The target is a prophage protein from Enterobacterales, possibly a single domain of it.

Target sequence: MKKPTQSESIAMLTTSAVQALEYSRQALAVLDMWIDTLPPDDEMESFRVAAVHSLVSQASEYLVKVREVRP

Starting antibody Fv, numbered sequentially along each chain: VH: EVQLVESGGGLVQPGGSLRLSCVASGLTFSIHGMSWVRQAPGKGLEWVSAIRVLSGSTYYSDSVKGRFTISRDSSMNTLYLQMDSLRVEDTAVYFCARFRLGPAFAYYGLSAPLDYWGQGTLVTVSS VL: QSVVTQPPSVSAAPGQKVTISCSGGSFDIGRYYVSWYQQLPGTAPKLLIYDNNQRPSGIPDRFSGSKSGTSATLDITGLQTGDEADYYCGTWDRSLKLYVFGGGTKLTVL

The two are predicted to dock like this:
């Protein structure tokens, strides 16, 4: 079985990053709707949802960086 | 260096349409929000619309809801504002601005600092 | 439906301090992050303060922000003639699902 070249390995990693970004986008869309439907005075739940949204957004930033690597 | 450049402004009659564009260079939109903000001559800032670029969630002020549509291209470096059914009160300079993603655990969806602004494009709605 | 209010104008002599308030009326602006924007005459706004009290790179520390209960405050010390501008606060209003700017404050340096 033939080993992938460096260029082929980068393409495979980039493809995985693109798929992970799609899942992240879907999660952020759900979190956006969740934040938008919470009562303004539900402070603790607002903090929890916003914290998860921030973590997913930050992780997505790293995936964007991986996607932009060129072979 | 980061630049936001608006275009598409001009003179249009009431009831008409315009499409504004905002092109980014030196920054990515992908994990951030983008916004249109307008300023009528001699008046204060009025927020118009925003999009969370990665998720695609959109938001509109009541003054434009149903008439304006915010969108982005697939490359996520160009922002659009489709303005339909224009009224005289829509006359303003329209700015493009970026909502900054904050540090970890910042309430990004609860606070939206507009950290980069374009120079604006003038829209005049007049008969 | 909440109106974010700022004084329409403030003035002080060079070297002095001014304080500009931003209050959210019926909603608790203190629960949200507040930003401040400076707009010099004939220019686009620029971010001055974010997340209530944080300064972007390049903003001198004579600009400071704070927040209490129902209001936010921008303090400008060591006033310079180049500080003459319009100043806006802004925040995301979760109940209305929209971004809100204050009405703006014109600073005059006399």
């Amino acid at each position: 079985m033939k080993k992938p070249t460096q260029s082929e390995s980068i393409a495979m990693l980039t493809t995985s990053a693109v798929q992970a970004l799609e899942y992240s986008r879907q999660a952020l869309a759900v979190l956006d709707m969740w934040i938008d439907t919470l009562p303004p005075d539900d402070e603790m739940e607002s903090f929890r949802v916003a914290a998860v949204h921030s973590l997913v957004s930050q992780a997505s930033e790293y995936l964007v960086k991986v996607r932009e690597v060129r072979p | 260096e980061v630049q936001l450049v608006e275009s598409g402004g001009g003179l249009v009659q009431p009831g008409g349409s315009l499409r504004l564009s905002c092109v980014a260079s030196g920054l990515t939109f992908s994990i951030h929000g983008m916004s249109w903000v307008r300023q009528a001559p001699g008046k204060g800032l009025e927020w118009v619309s925003a999009i969370r670029v990665l998720s695609g969630s959109t938001y509109y002020s009541d003054s434009v809801k149903g008439r304006f549509t915010i969108s982005r291209d697939s490359s996520m470096n160009t922002l659009y504002l489709q303005m339909d059914s224009l009224r005289v009160e829509d006359t303003a300079v329209y700015f493009c601005a970026r909502f900054r993603l904050g540090p970890a655990f910042a309430y990004y969806g609860l606070s939206a600092p507009l950290d980069y602004w374009g120079q604006g494009t003038l829209v005049t709605v007049s008969s | 439906q909440s109106v974010v209010t700022q004084p329409p104008s403030v003035s002080a002599a060079p070297g002095q301090k001014v304080t500009i308030s931003c209050s959210g009326g019926s909603f608790d602006i203190g629960r949200y992050y507040v930003s401040w924007y400076q707009q010099l005459p004939g220019t686009a706004p620029k971010l001055l303060i974010y997340d209530n009290n944080q300064r972007p790179s390049g903003i001198p520390d004579r600009f400071s922000g704070s927040k209490s209960g129902t209001s936010a405050t921008l303090d400008i010390t060591g006033l310079q003639t180049g500080d003459e501008a319009d100043y806006y606060c802004g925040t995301w209003d979760r109940s209305l699902k929209l971004y809100v700017f204050g009405g703006g404050t014109k600073l005059t340096v006399l």

All structures and binding changes here are computed predictions, not measurements.

Introduce heavy L54P/heavy F105Y/light Y32N and what you get is a predicted decline in binding. In the starting design, heavy Leu54 in CDR-H2 lies against target Arg25 and Leu28, heavy Phe105 in CDR-H3 meets target Leu55, and light Tyr32 only grazes target Pro40. The variant cannot be placed reliably on the target, so its contacts are unknown. Proline shortens a hydrophobic side chain and constrains the backbone, which could disturb CDR-H2, but any of the three mutations may be responsible. The starting design remains the incumbent, the best so far.

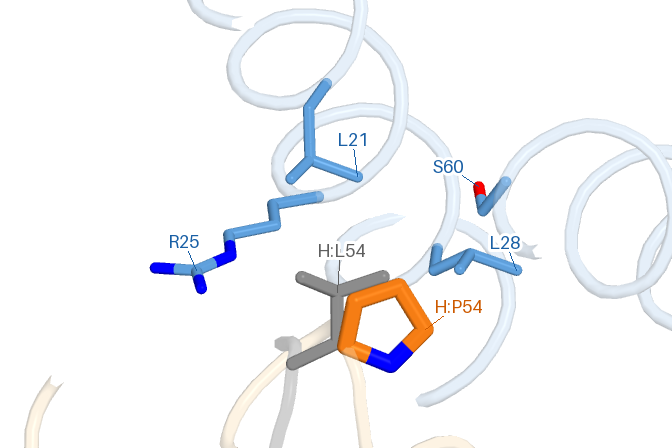
Heavy L54P near target Arg25 and Leu28, with the old side chain gray, the new one orange and target residues blue, as in all close-ups. The close-ups each come from a single predicted structure, whose polar contacts are dashed; a bond that most other predictions lack is treated as absent in the text.

In our computational screen, heavy S30G/heavy Y59F/light R94F is predicted to weaken binding. Heavy Ser30 hardly reaches target Val64, but heavy Tyr59 hydrogen-bonds to target Asp36, and light Arg94 in CDR-L3 bonds to target Ser46 and the Ile35 backbone. Phenylalanine has no side-chain donor to offer at either position. Losing those bonds is a plausible cause, although the variant yields no trustworthy pose to check.

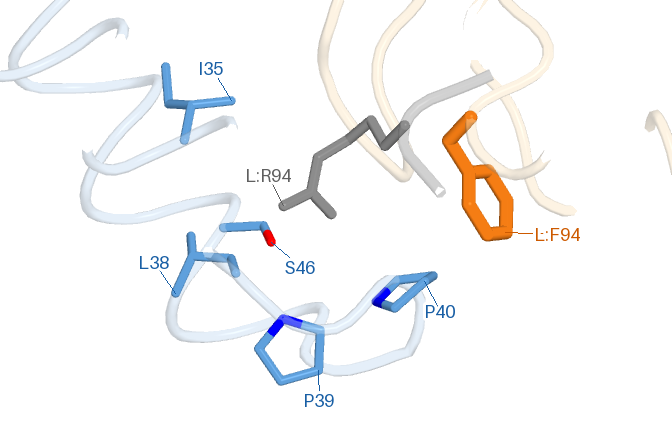
Light R94F beside target Ile35, Pro40 and Ser46.

With heavy R52K/L101F, predicted affinity for the target increases. Heavy Lys52 keeps the salt bridge that arginine made with target Asp32, so a positive charge still meets the carboxylate. In CDR-H3, heavy Leu101 only brushed target Ser57, whereas Phe101 rests on both Ser57 and Gln58. The broad ring may cover this helix surface better, though its effect cannot be separated from the lysine's. This design becomes the incumbent.

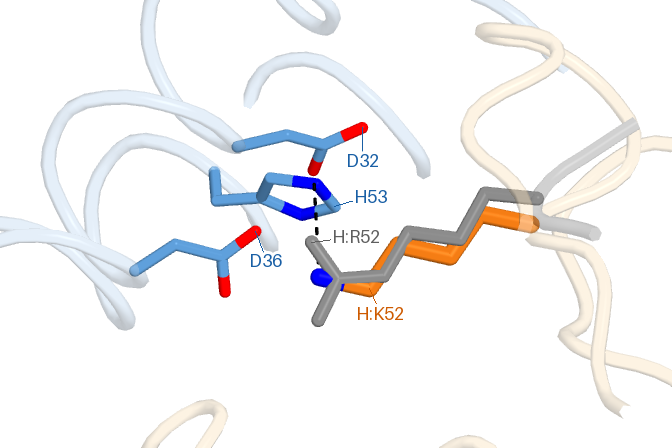
Heavy R52K with target Asp32, Asp36 and His53.

Modeled next is heavy L54F/Y107R, and it appears to impair binding. In the incumbent, heavy Leu54 sits against target Leu28, while heavy Tyr107 has no consistent partner. No dependable complex emerges for the variant. Phenylalanine preserves hydrophobic character but may fit poorly where a branched leucine sits, and the new charge in CDR-H3 could also interfere. Both mutations are dropped.

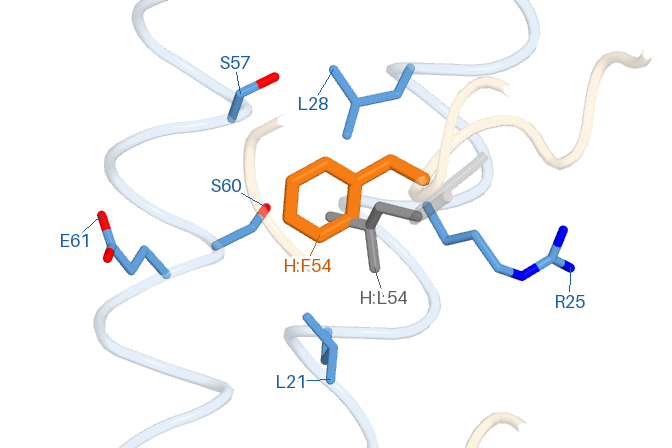
Heavy L54F, overlaid on the earlier design's pose, near target Arg25, Leu28 and Ser60.

For heavy K52S/light S95N, the predicted consequence for complex formation is a large loss. Serine is short and uncharged, so it cannot replace the salt bridge from heavy Lys52 to target Asp32. Light Ser95 has only glancing contact with target Pro40, which makes the missing charge the likelier explanation. That is an inference from the incumbent, since the variant's position on the target is uncertain.

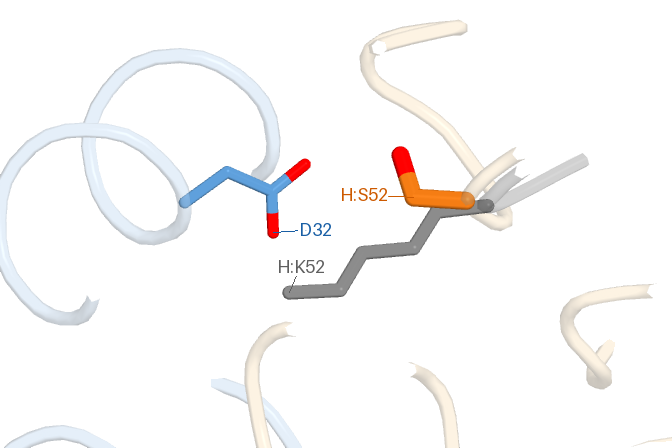
Heavy K52S, overlaid on the earlier design's pose, opposite target Asp32.

Introduce heavy G102N/light K97L and you get an improvement in predicted binding. Heavy Asn102 skims target Ser54 just as glycine did, and light Leu97 leans on target Asp36 just as lysine did. These contacts do not explain the gain. They do suggest that a neighboring aspartate need not call for a positive charge, since the lysine was making no salt bridge. Both mutations enter the incumbent.

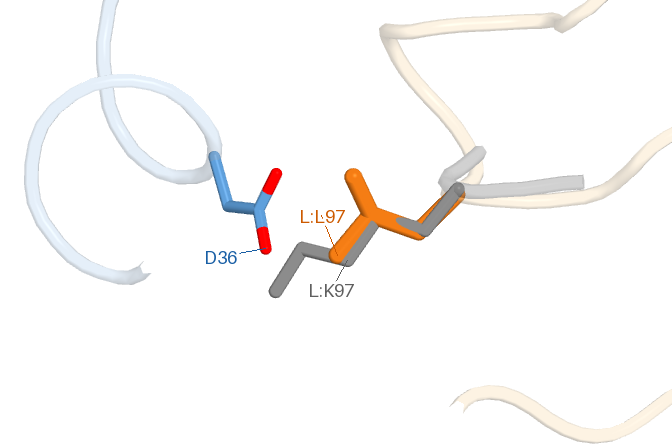
Light K97L next to target Asp36.

Our screen predicts that heavy S30W/I31M greatly weakens binding. In CDR-H1, heavy Trp30 spreads across target Ser60, Glu61 and Val64, far more surface than serine reached. However, heavy Met31 retains only target Glu61, where isoleucine also met target Ser57, and heavy Phe101 loses target Gln58. Added bulk at this edge may unsettle the neighboring packing, so a new contact is not necessarily a net benefit.

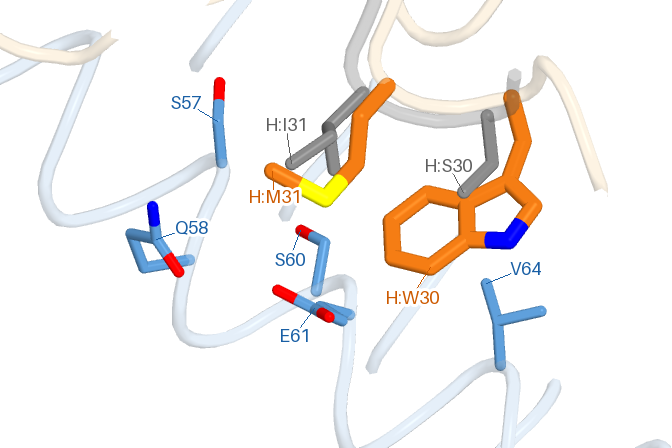
Heavy S30W/I31M along target Ser57, Ser60, Glu61 and Val64.

In the event of heavy S57T/Y59R, predicted affinity falls sharply. Heavy Thr57 keeps a hydroxyl, and with it the hydrogen bond to target Asp32. Heavy Arg59, despite its complementary charge, fails to take over the tyrosine's hydrogen bond and packing with target Asp36. Heavy Phe101 also slips off target Ser54. The contacts point toward position 59, where a rigid ring may present a donor more precisely than a flexible arginine can.

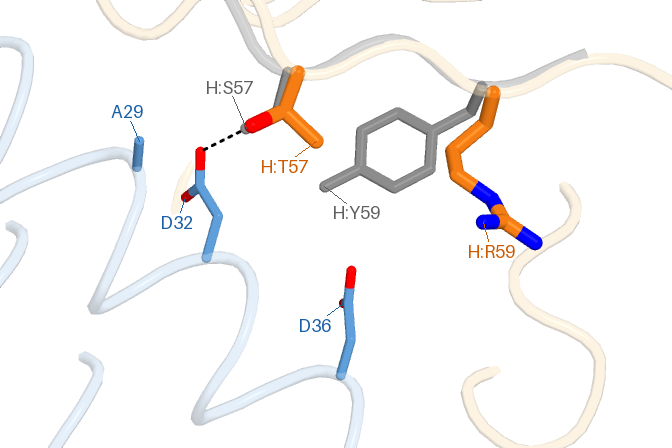
Heavy S57T/Y59R facing target Ala29, Asp32 and Asp36.

What is modeled here is heavy L54N/light R31P/light S95L, and it appears to impair binding severely. Asparagine puts a polar amide where heavy Leu54 lies against target Leu28 and Ser60. Proline replaces light Arg31, which rests on target Pro40, and may also reshape CDR-L1, while light Ser95 has little contact to lose. Without a credible pose the blame stays shared, but Pro, Phe and Asn at heavy 54 have now all appeared in designs predicted to be weaker.

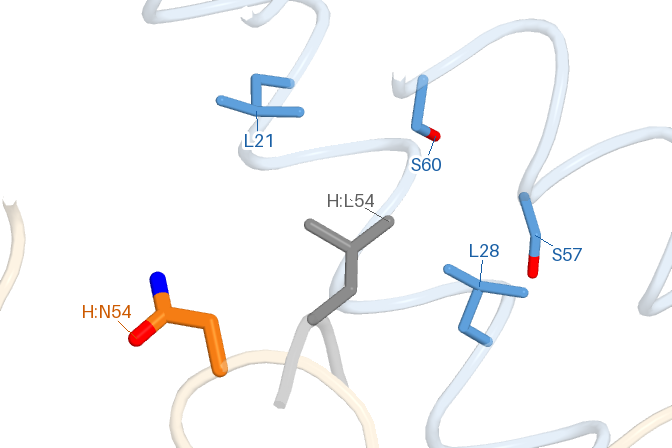
Heavy L54N, overlaid on the earlier design's pose, near target Leu28 and Ser60.

Heavy F105L/light L97R brings a large predicted loss in complex formation. Heavy Phe105 covers target Ala51, Ser54 and Leu55, whereas the smaller leucine scarcely reaches Ser54. Light Arg97 gains a hydrogen bond to the target Asp36 backbone, and light Arg31 a salt bridge to target Glu43. Meanwhile heavy Ile31 leaves target Ser57, heavy Phe101 leaves target Ser54, and light Arg94 loses its bond to the target Ile35 backbone. The new polar contacts seemingly cannot offset this wider loosening.

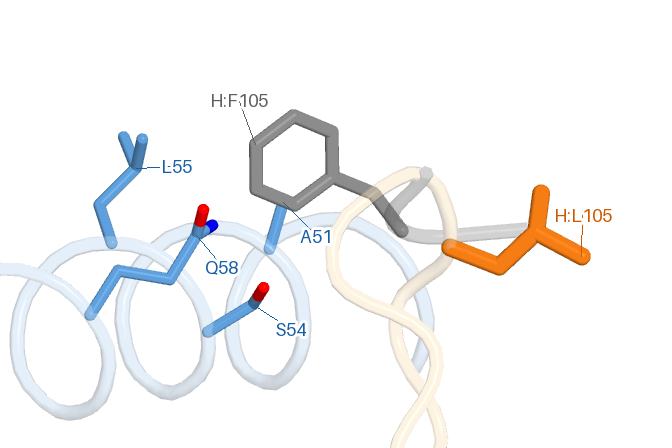
Heavy F105L over target Ala51, Ser54 and Leu55.

Introduce light R94G/L97H and the result is a steep decline in predicted binding. Light Arg94 reaches the target's Ile35 backbone, Pro40 and Ser46, using its length and its guanidinium donors to span the end of a helix and the adjoining loop. Glycine holds none of these. Light His97 adds a hydrogen bond to the target Asp36 backbone and light Ser95 settles against Pro40, but these are probably poor compensation for the arginine.

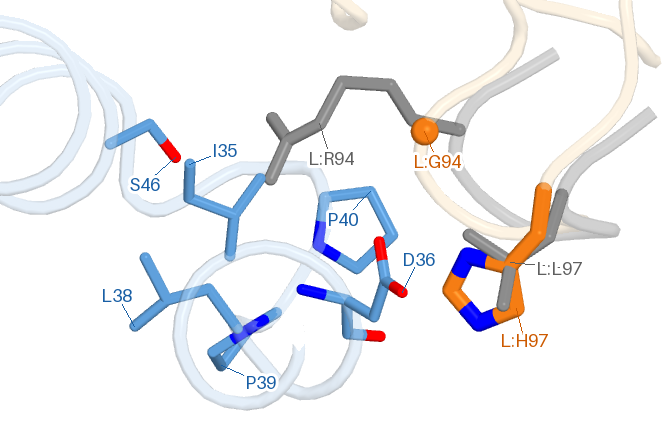
Light R94G/L97H beside target Ile35, Asp36, Pro40 and Ser46.

In the screen, heavy K52R/F101L is predicted to weaken binding. Restoring these starting residues lets heavy Arg52 form salt bridges with both target Asp32 and Asp36, yet heavy Leu101 gives up the ring's packing on target Ser54, Ser57 and Gln58. This supports keeping the Lys52 and Phe101 pair. The contacts suggest that the ring matters more than an extra salt bridge, but again the two positions change together.

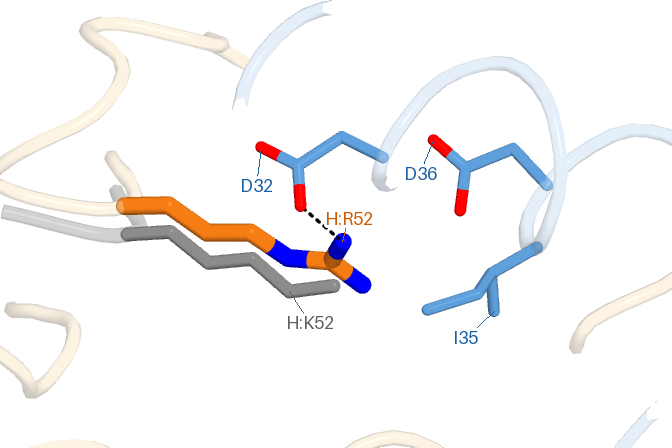
Heavy K52R with target Asp32, Ile35 and Asp36.

Given heavy Y59H/P103H, affinity is expected to drop substantially. Histidine is aromatic and can donate a hydrogen bond, but it is shorter than heavy Tyr59 and may not reach target Asp36. Heavy Pro103 touches target Ser54 and Gln58 only lightly, though its ring may help shape CDR-H3. The variant finds no convincing placement, leaving both explanations open.

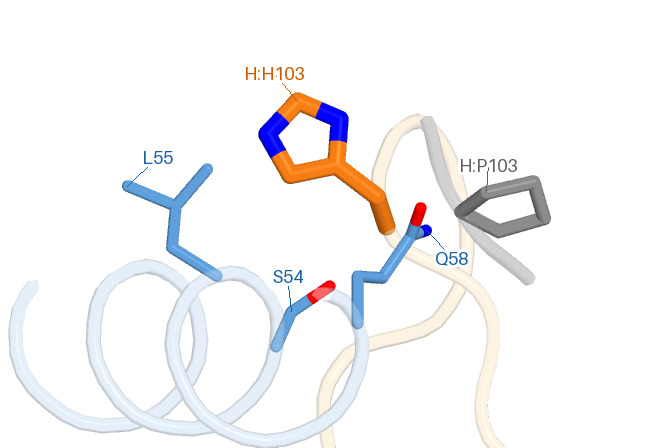
Heavy P103H near target Ser54, Leu55 and Gln58.

When heavy S55R/Y108H is modeled, it appears to impair binding badly. Heavy Ser55 nestles against target Leu28 and Ala29, hydrogen-bonding to Asp32 and, through its backbone, to Arg25. So snug a site probably has no room for arginine. Heavy Tyr108 lies against and bonds to target His53, which a shorter histidine may not manage. The pose is too uncertain to tell which matters more, and the incumbent stands.

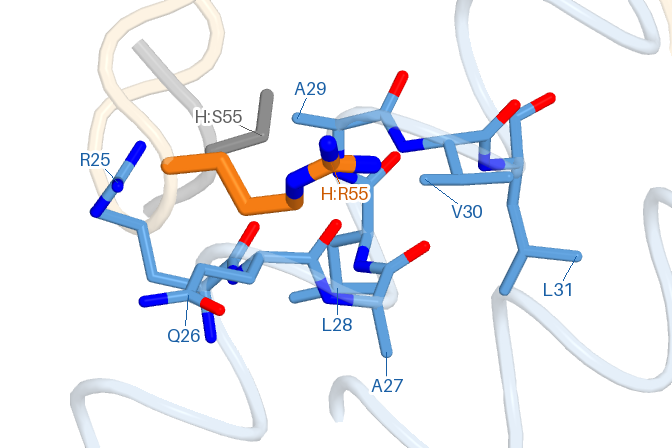
Heavy S55R, overlaid on the earlier design's pose, against target Arg25, Leu28 and Ala29.

For heavy Y107A/light D28N/light L98G, the computed effect on complex formation is a gain. None of the replaced residues contacts the target consistently, and neither light-chain replacement does. Heavy Ala107, however, packs against target Ala50 and His53 and bonds to His53 through its backbone. The antibody shifts: heavy Pro103 gains target Gln58 and light Phe27 gains target Pro40, while heavy Ile31 loses target Ser57 and heavy Phe101 loses target Ser54 and Ser57. Removing a bulky side chain may let CDR-H3 approach the helix, although the light mutations could contribute indirectly. All three join the incumbent.

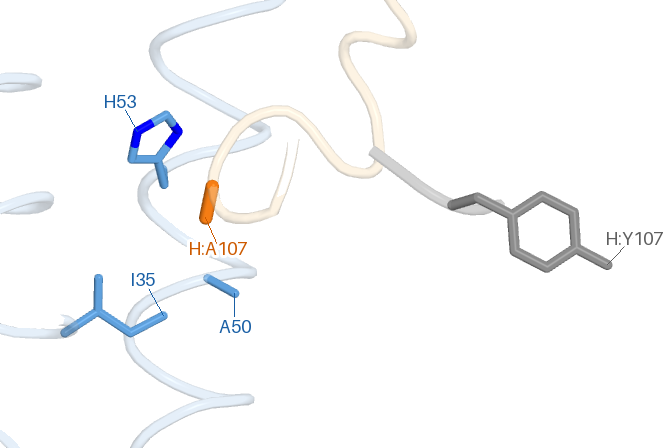
Heavy Y107A, with the old binder overlaid on the new pose, near target Ile35, Ala50 and His53.

Introduce light R31S/L97K and predicted binding declines. In the shifted pose, light Arg31 bonds to the target Pro40 backbone and forms a salt bridge with target Glu43, and serine does neither. Light Lys97 trades packing on target Asp36 for a hydrogen bond to its backbone, while light Arg94 loses its bonds to the target Ile35 and Leu38 backbones. The light chain's hold on this loop seems to weaken as a whole.

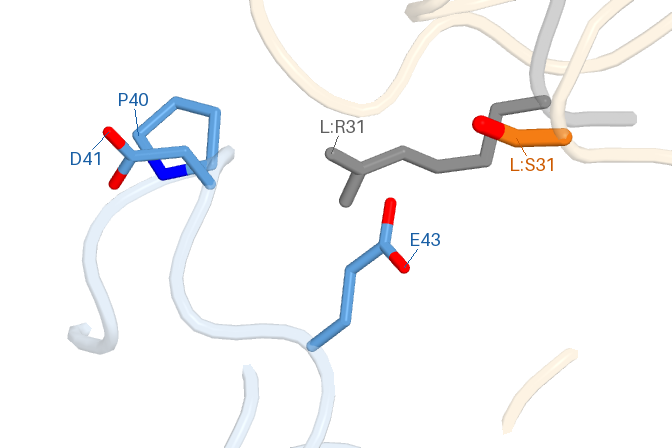
Light R31S near target Pro40, Asp41 and Glu43.

Our screen predicts that heavy N102G/F105Y leaves binding about unchanged. Neither position has a lasting target contact in this pose, before or after mutation, which may explain the tolerance. Nearby, heavy Phe101 regains target Ser57, while the backbone bonds from heavy Pro103 to target Ser54 and from heavy Ala107 to target His53 disappear, as does heavy Tyr108's packing on target Ile35. With no net advantage, the incumbent is kept.

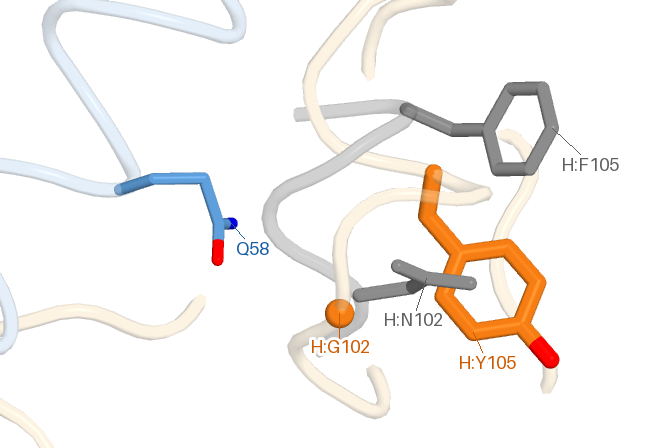
Heavy N102G/F105Y near target Gln58.

In the event of heavy S57T/light F27Y, predicted affinity stays roughly put. Heavy Thr57 preserves serine's contacts with target Asp32. Light Tyr27 still rests on target Pro40 and adds a hydrogen bond to target Asp41, perhaps worth little on a loop where water can compete. Neither mutation is carried forward. Threonine's apparent tolerance here strengthens the suspicion that Y59R drove the earlier loss with heavy S57T/Y59R.

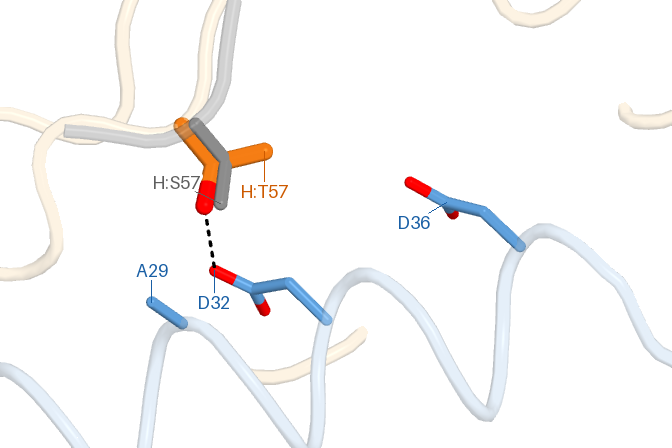
Heavy S57T beside target Ala29, Asp32 and Asp36.

The best design overall carries heavy R52K/L101F/G102N/Y107A and light D28N/K97L/L98G. It is predicted to bind far better than the starting antibody, with moderate confidence in the modeled interface.

Final sequence: VH: EVQLVESGGGLVQPGGSLRLSCVASGLTFSIHGMSWVRQAPGKGLEWVSAIKVLSGSTYYSDSVKGRFTISRDSSMNTLYLQMDSLRVEDTAVYFCARFRFNPAFAAYGLSAPLDYWGQGTLVTVSS VL: QSVVTQPPSVSAAPGQKVTISCSGGSFNIGRYYVSWYQQLPGTAPKLLIYDNNQRPSGIPDRFSGSKSGTSATLDITGLQTGDEADYYCGTWDRSLLGYVFGGGTKLTVL

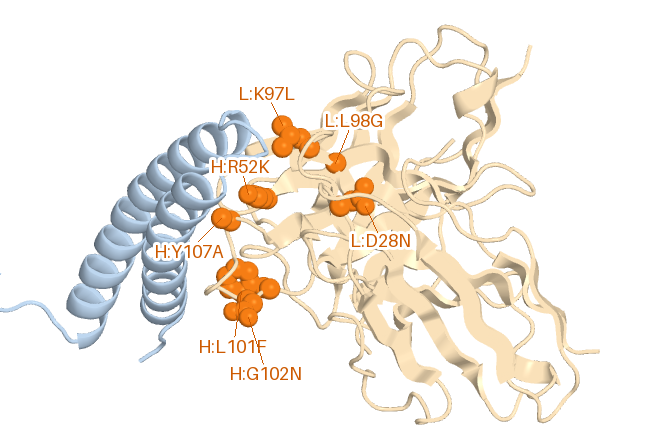
The final complex, with the target pale blue, the antibody pale orange and the side chains that differ from the start shown as orange spheres.

Because the mutations came in groups, each preference below is an inference. Along the target helix from Arg25 to Asp36, the predictions favor a closely fitted CDR-H2: leucine at heavy 54 against target Leu28, a positive residue at heavy 52 for target Asp32, and small hydroxyl side chains at heavy 55 and 57 bonding to the same aspartate. Tyrosine at heavy 59 suits target Asp36, with leucine at light 97 alongside.

At the target's loop around Pro40, the predictions favor arginine at light 94 for the Ile35 and Leu38 backbones, arginine at light 31 for Glu43, and an aromatic ring at light 27. On the following helix they favor a close CDR-H3 backbone, with heavy Pro103 and Ala104 bonding to target Ser54 and a small heavy Ala107 against target Ala50 and His53. Heavy Tyr108 spans target Ile35, Ser46 and Ala50, and heavy Ile31 meets target Glu61. Heavy Phe101 accompanied an early gain, but its packing fades after the pose shifts.

The predictions argue against added bulk at heavy 30 and 55, against replacing heavy Leu54, heavy Tyr59 or either light-chain arginine, and against removing the charge at heavy 52. They also disfavor gaining a salt bridge or hydrogen bond at the expense of the surrounding fit.